User: The target is the chloroplastic ATP synthase subunit delta from Florideophyceae.

Target sequence: MSTNGSLAKASLPYAEALFESSQLIQLVEKTSQDLKFINDTISKSLLLRNFLSNPLIIPDAKKKVLENLFTDQIGSHVFNFLFILVERRRISLLNSIIDTYLILVYQLELTTVVEIYSSLVLTEIQKKALEKKLQVMTNSKAVKLVLYIKPELIGGFVVKIGSKVIDMSISGQLSQIASYLNVARL

Starting minibinder: PSPLEKAAEEAIKILEEGGDGEMTDEQPRQAIALPGLVAAREEMADGEMTELDKQILQKIREVMTSKNNKEALEKAKELLELAKKRAAQ

Here is the predicted structure of the unmutated complex.
């Protein structure tokens, strides 16, 4: 996961924690909206930005300001995250953390999850070849393969893309997947 | 103790103090587990992800998605043991 600059790298673990927790509670989009609101609010005041970034100001004072600004304006999940950043003395990274979170959301939206049910374990070479082909066929920047072993399958494999299920042998069936996706775009 | 161990210990304390009392089933457990997730990601940021690191992250997910306080407490205790094992390496 590459980010630009050392500030973005320092922000990554915090953005990843928020992103993962937001995924688990199915609030990724709401969290994105809340973070954009926070970023907009803070960008309007240099004094606020300097206050939050000042390491000499005690955490309780920063928390009170965040309470006054954001109580009932953002979800409790995001609000609790702000308090964690204050306690860990990382609130100065907030803008970078927000930017990094939004990049993670963007990458998720460009990633297609494909479930593969196969009777045999695929080699790493086979996995990479399949990922490449599926990236082209789904017009996705990235593909995440989730592999399940189903010994009862005899030859070939079953591909699930979202709610769509395709039962196929390896050869020839990639053409059917491509045709199906092209029709859906119509 | 490490920040992850401290977060796990605090989660256990909060869950034990909840006792038989009713908490909201979802949001308090997520709030309890989030400090642990932040600590874990921070501690793991500078290296390759080990198998123990993956187990720790999975256990934190289990705390967040537990159905009730009893299950969450069991998972938080398991998380503490994994955190201690990590700190001993």

Expert: All structures and binding outcomes discussed here are computed, not measured.

User: The binder's Leu37, in helix 2, rests against the target's Ala17, Glu20 and Ser21. What does L37W do?

Expert: Predicted affinity is essentially unchanged, so the starting design remains the baseline. Tryptophan keeps those contacts, reaches the target's Leu24 and hydrogen-bonds to Glu20. Elsewhere, the binder's Gln27 and Thr65 pick up contacts, but its Arg41 and Arg61 lose salt bridges to Glu16 and Glu20, respectively. The gains and losses may cancel.

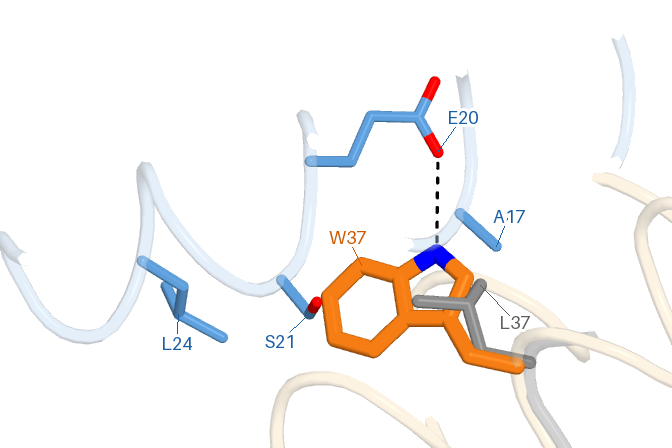
L37W beside target Ala17, Glu20, Ser21 and Leu24, with the old side chain gray, the new one orange and the target's residues blue. Throughout, dashed lines are the polar contacts of just the one model drawn; the discussion ignores those that don't recur across predictions.

User: Binder Glu42, also in helix 2, packs against and hydrogen-bonds to the target's Tyr14, and forms salt bridges with Arg88 and Arg90. What about E42L?

Expert: The modelled interaction gets weaker. Leucine touches the target's Pro13, Tyr14 and Arg88, and the backbone of binder Ala31 gains a hydrogen bond to Asn80. That probably cannot repay the loss of a carboxylate that complements both the arginines and the tyrosine.

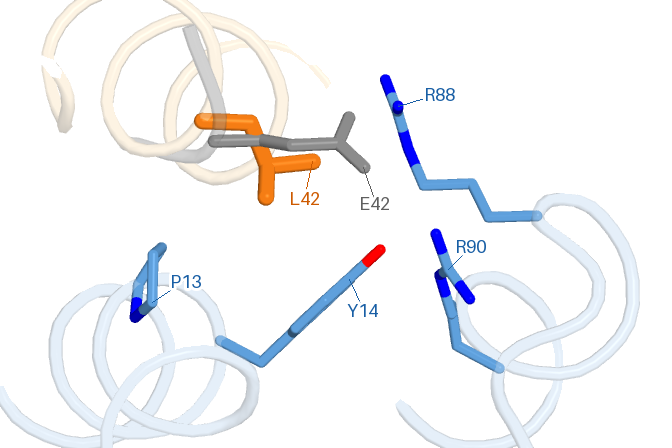
E42L with target Pro13, Tyr14, Arg88 and Arg90.

User: Next door, binder Arg41 lies over the target's Pro13 and Ala17 and pairs with Glu16 and Glu20. How does R41I fare?

Expert: It scores far below the baseline, and no reliable bound arrangement emerges. Isoleucine is short, branched and uncharged, so it presumably leaves the acidic patch without its partner.

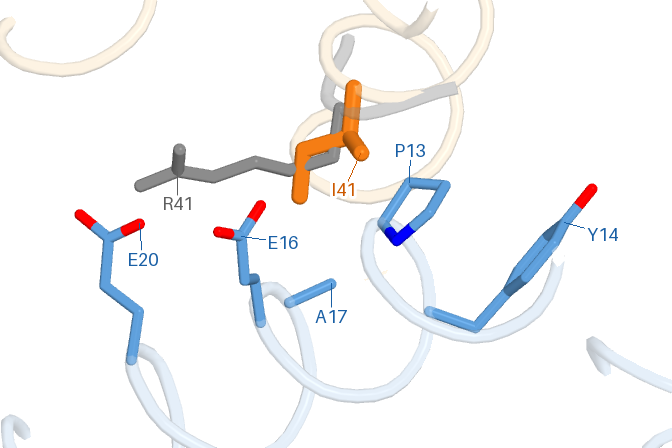
R41I overlaid on the baseline pose, with target Pro13, Tyr14, Glu16, Ala17 and Glu20.

User: Binder Ala45, further along helix 2, touches the target's Pro13. What happens with A45L?

Expert: Predicted affinity falls. Leucine still meets Pro13 and gains no new partner. The contacts don't explain the drop, though a larger side chain may fit this spot less comfortably.

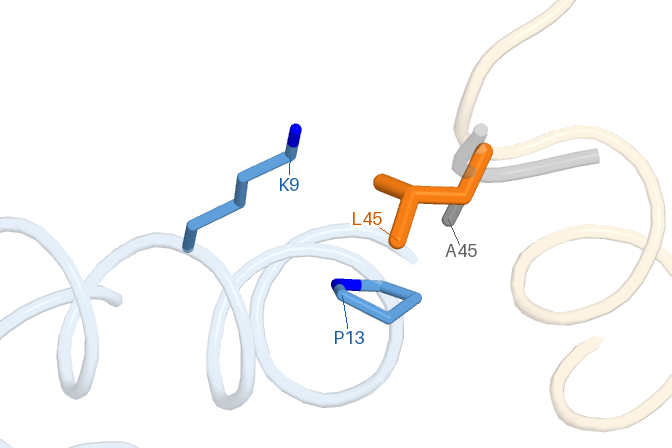
A45L near target Lys9 and Pro13.

User: And A39S? The binder's Ala39, in helix 2, only grazes the target's Arg88.

Expert: This variant scores below the baseline. Both the serine and the backbone of binder Pro35 hydrogen-bond to Arg88, but binder Glu42 loses its packing against Tyr14, and binder Met64 its contact with Leu24. The new bonds may come at the price of a poorer overall fit.

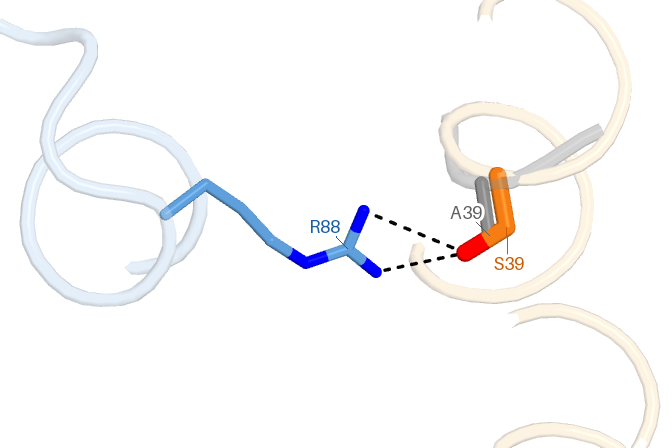
A39S next to target Arg88.

User: Suppose L34V and A39P come together in helix 2. Binder Leu34 sits against the target's Phe81 and Ile84, while Ala39 brushes Arg88.

Expert: Predicted affinity falls steeply, and the binder's placement becomes uncertain. Valine may be too short for the hydrophobic patch, and proline may disrupt the helix. Either or both could be responsible.

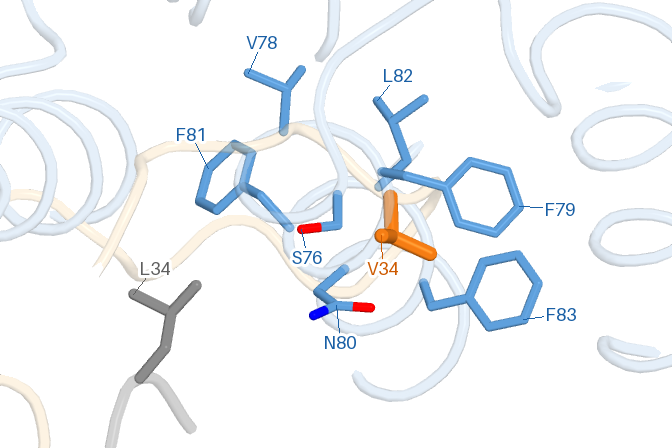
L34V overlaid on the baseline pose, near target residues including Asn80 and Phe81.

User: Binder Pro35, in helix 2, contacts the target's Ile84. What does P35A give?

Expert: The modelled interaction gets stronger, and this variant becomes the baseline. Alanine touches Ile84 just as proline does, so the benefit may lie in the backbone: alanine restores the amide hydrogen that proline lacks and suits a helix well.

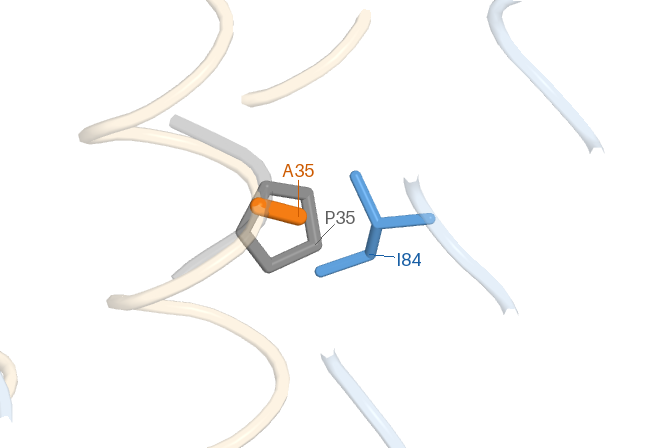
P35A against target Ile84.

User: With Ala35 in place, what about Q27A plus R41L? In helix 2, binder Gln27 skims the target's Ser76, and Arg41 bridges Glu16 and Glu20.

Expert: The pair scores far below the baseline, with no dependable model of the complex. Losing the arginine's charge is the likelier cause, given R41I, although Q27A may contribute.

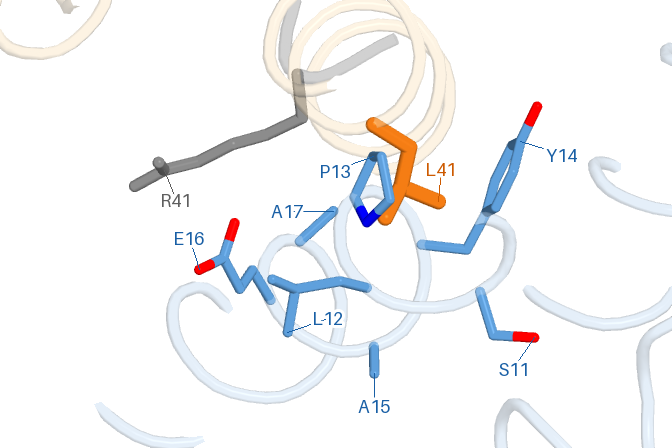
R41L overlaid on the baseline pose, near target residues including Pro13, Glu16 and Ala17.

User: How do A31G and V38W do together? In helix 2, binder Ala31 lightly touches the target's Asn80 and Ile84, and Val38 nestles among Tyr14, Ala17, Phe81 and Ile84.

Expert: The modelled interaction gets much weaker, and the docking is unresolved. Tryptophan may overfill the space that valine occupies, while glycine may loosen the helix. Their effects cannot be separated here.

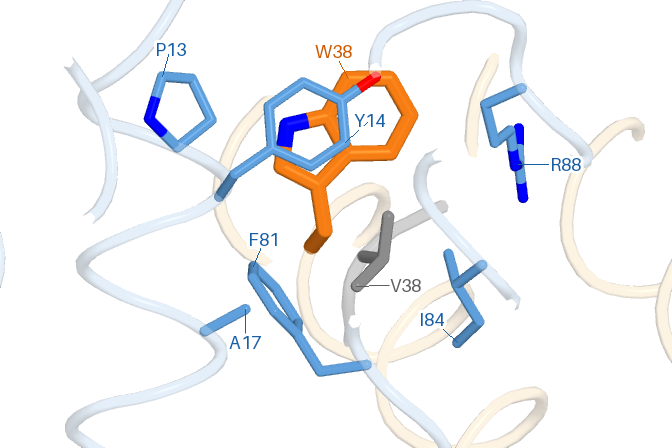
V38W among target Pro13, Tyr14, Ala17, Phe81, Ile84 and Arg88.

User: In the current baseline, binder Leu34 contacts the target's His77 and Asn80 as well as Phe81 and Ile84. What does L34N do?

Expert: Predicted affinity falls sharply, leaving no trustworthy binding geometry. Asparagine is close to leucine in size but polar, which suggests that the surface around Phe81 and Ile84 needs a hydrophobic partner. Its lower helix propensity could also matter.

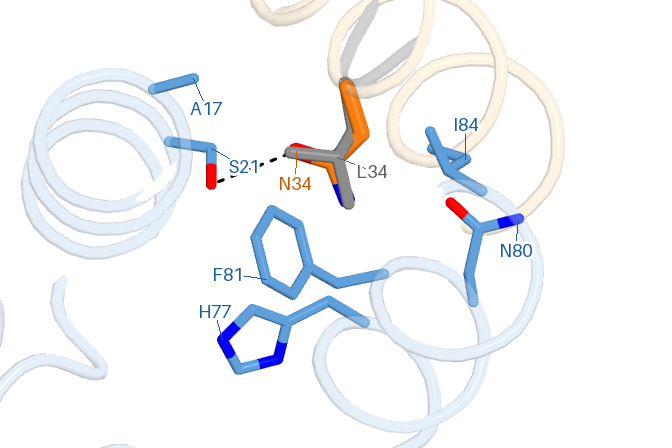
L34N with target Ala17, Ser21, His77, Asn80, Phe81 and Ile84.

User: Binder Ala35 leans on the target's Ile84. What about A35Y?

Expert: It scores about level with the baseline, so alanine stays. Tyrosine also touches Ile84, and its ring finds no further partner. With such different sizes tolerated, the earlier gain plausibly comes from removing proline.

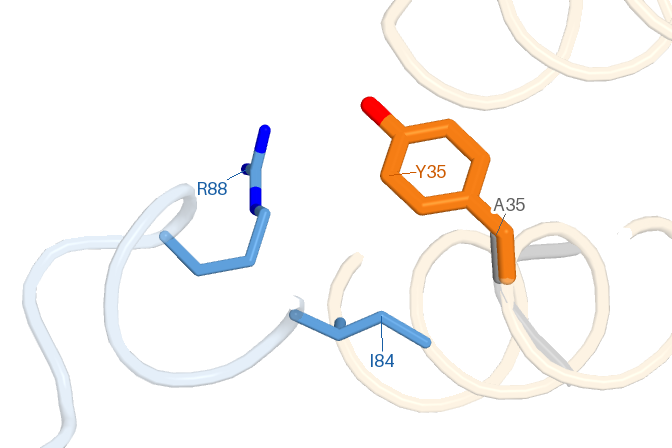
A35Y near target Ile84 and Arg88.

User: What does R41F do to the binder position that covers the target's Pro13 and Ala17 and pairs with Glu16 and Glu20?

Expert: The modelled interaction weakens greatly, and the binder has no well-defined position. An aromatic ring offers packing surface but cannot form salt bridges. As with isoleucine, hydrophobic bulk seems a poor substitute for arginine.

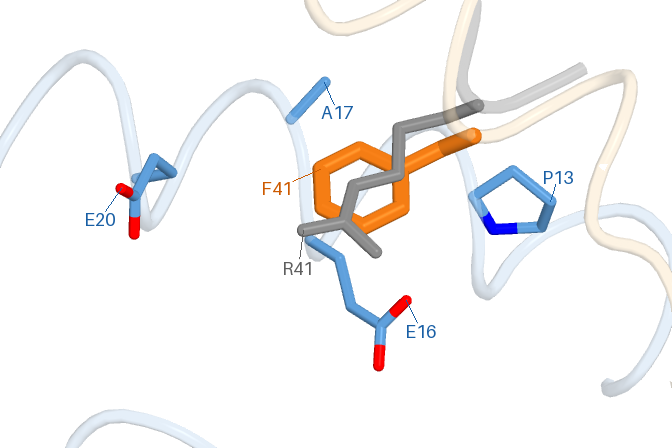
R41F with target Pro13, Glu16, Ala17 and Glu20.

User: Consider R41L with R61K. Binder Arg41 pairs with the target's Glu16 and Glu20, while Arg61, in helix 3, pairs with Glu20 and touches Leu24.

Expert: This variant lands far below the baseline, without a credible predicted complex. It resembles the other variants lacking Arg41, but cannot show what the lysine does alone.

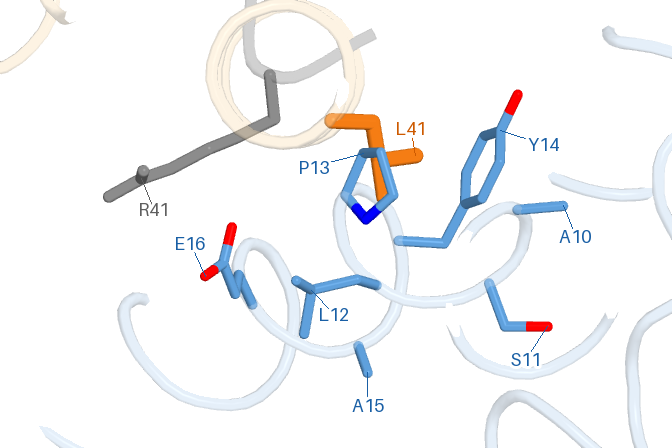
R41L overlaid on the baseline pose, near target residues including Pro13, Tyr14 and Glu16.

User: What about Q30L with L34A? In helix 2, binder Gln30 touches the target's Ile25, and Leu34 covers His77, Asn80, Phe81 and Ile84.

Expert: Predicted affinity falls a long way, and no convincing placement is found. Alanine probably leaves much of the hydrophobic patch uncovered, though the effect of Q30L is not isolated.

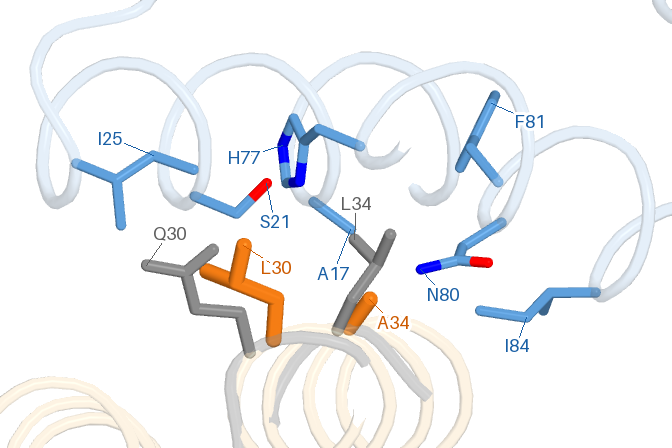
L34A and Q30L overlaid on the baseline pose, with target residues including Ile25, Phe81 and Ile84.

User: And Q30R with L34E, at the same binder positions facing the target's Ile25 and the Phe81 patch?

Expert: The modelled interaction is far weaker, and how the chains would meet is unclear. Burying a carboxylate against nonpolar side chains should be costly, consistent with L34N, but Arg30 could share the blame.

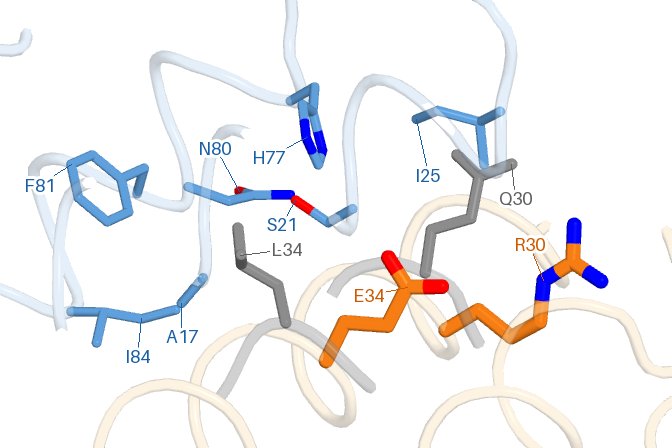
L34E and Q30R overlaid on the baseline pose, with target residues including Ile25, His77, Phe81 and Ile84.

User: What does R61K do by itself, where the binder's arginine pairs with the target's Glu20 and touches Leu24?

Expert: Predicted affinity holds about steady, and the baseline keeps arginine. Lysine retains the Leu24 contact but loses the salt bridge, so that bridge appears dispensable. This also points to R41L as the main problem in their earlier pairing.

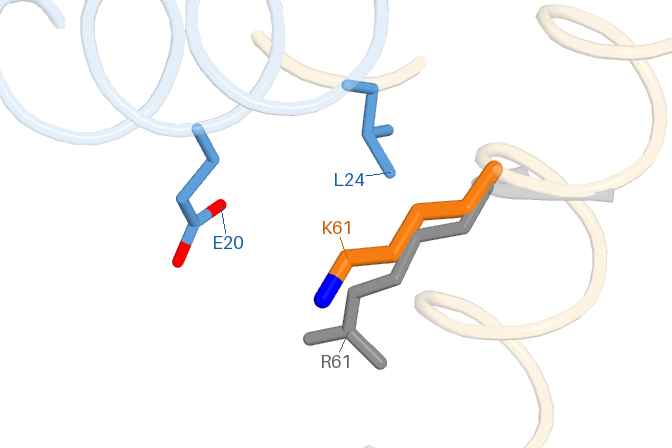
R61K with target Glu20 and Leu24.

User: How about A31P with L34R? Binder Ala31 just reaches the target's Asn80 and Ile84, and Leu34 lies against those residues, His77 and Phe81.

Expert: The combination scores far below the baseline and yields no reliable docking. Arginine would bring a charge onto the hydrophobic patch, and proline could distort helix 2. Neither can be singled out.

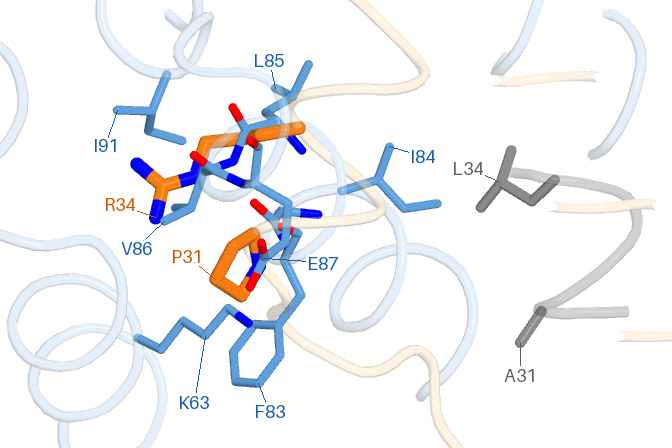
L34R and A31P overlaid on the baseline pose, near target residues including Phe83, Ile84 and Glu87.

User: What happens with P3L and G36L? Binder Pro3, in helix 1, grazes the target's Arg88, and Gly36, in helix 2, has no consistent target contact.

Expert: Predicted affinity rises, and both changes enter the baseline. Leu3 packs against Arg88, while Leu36 still makes no steady contact with the target. The added packing may help, as may replacing a flexible glycine with a helix-favoring residue, but the credit cannot be divided.

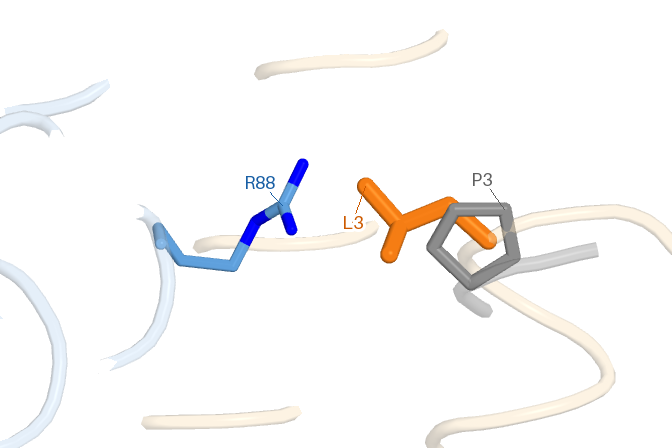
P3L beside target Arg88.

User: Which design is best overall, and what does this target want from a binder?

Expert: The best carries P3L, P35A and G36L. It scores far above the starting design, with a confidently predicted interface.

Final sequence: PSLLEKAAEEAIKILEEGGDGEMTDEQPRQAIALALLVAAREEMADGEMTELDKQILQKIREVMTSKNNKEALEKAKELLELAKKRAAQ

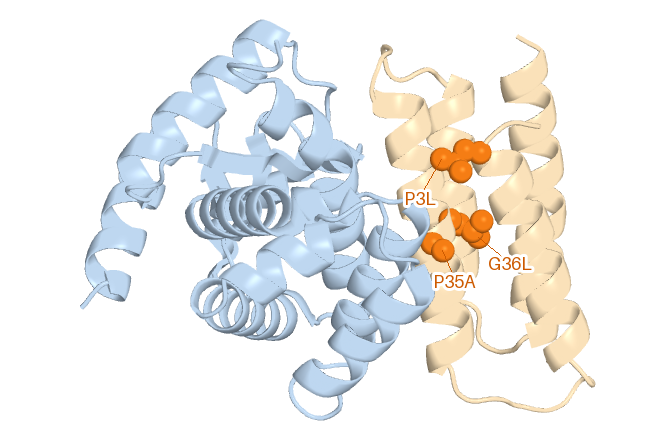
The whole final complex, with the target pale blue, the binder pale orange and the side chains that differ from the start as orange spheres.

The predictions favor a binder whose helix 2 combines a hydrophobic patch with matched charges. Binder Leu34 and Val38 cover the target's Phe81 and Ile84. Arg41 supplies a long, positive side chain for the target's Glu16 and Glu20, and Glu42 a carboxylate for Tyr14, Arg88 and Arg90. At the binder's edges, Leu3 meets the target's Arg88, Gln27 hydrogen-bonds to Ser76, Gln30 touches Ile25, and Met64 rests on Ser21, Leu24 and Ile25.

They also favor helix-friendly residues at binder positions 35 and 36, though only the change at 35 is isolated, and alanine at 39 and 45. There is latitude for tyrosine at 35, tryptophan at 37 and lysine at 61, without a clear predicted gain.

The models argue against polar residues at binder position 34 and hydrophobic replacements at 41 or 42. On the weaker evidence of paired changes, they also disfavor shrinking or charging Leu34, enlarging Val38, and adding proline or glycine to helix 2.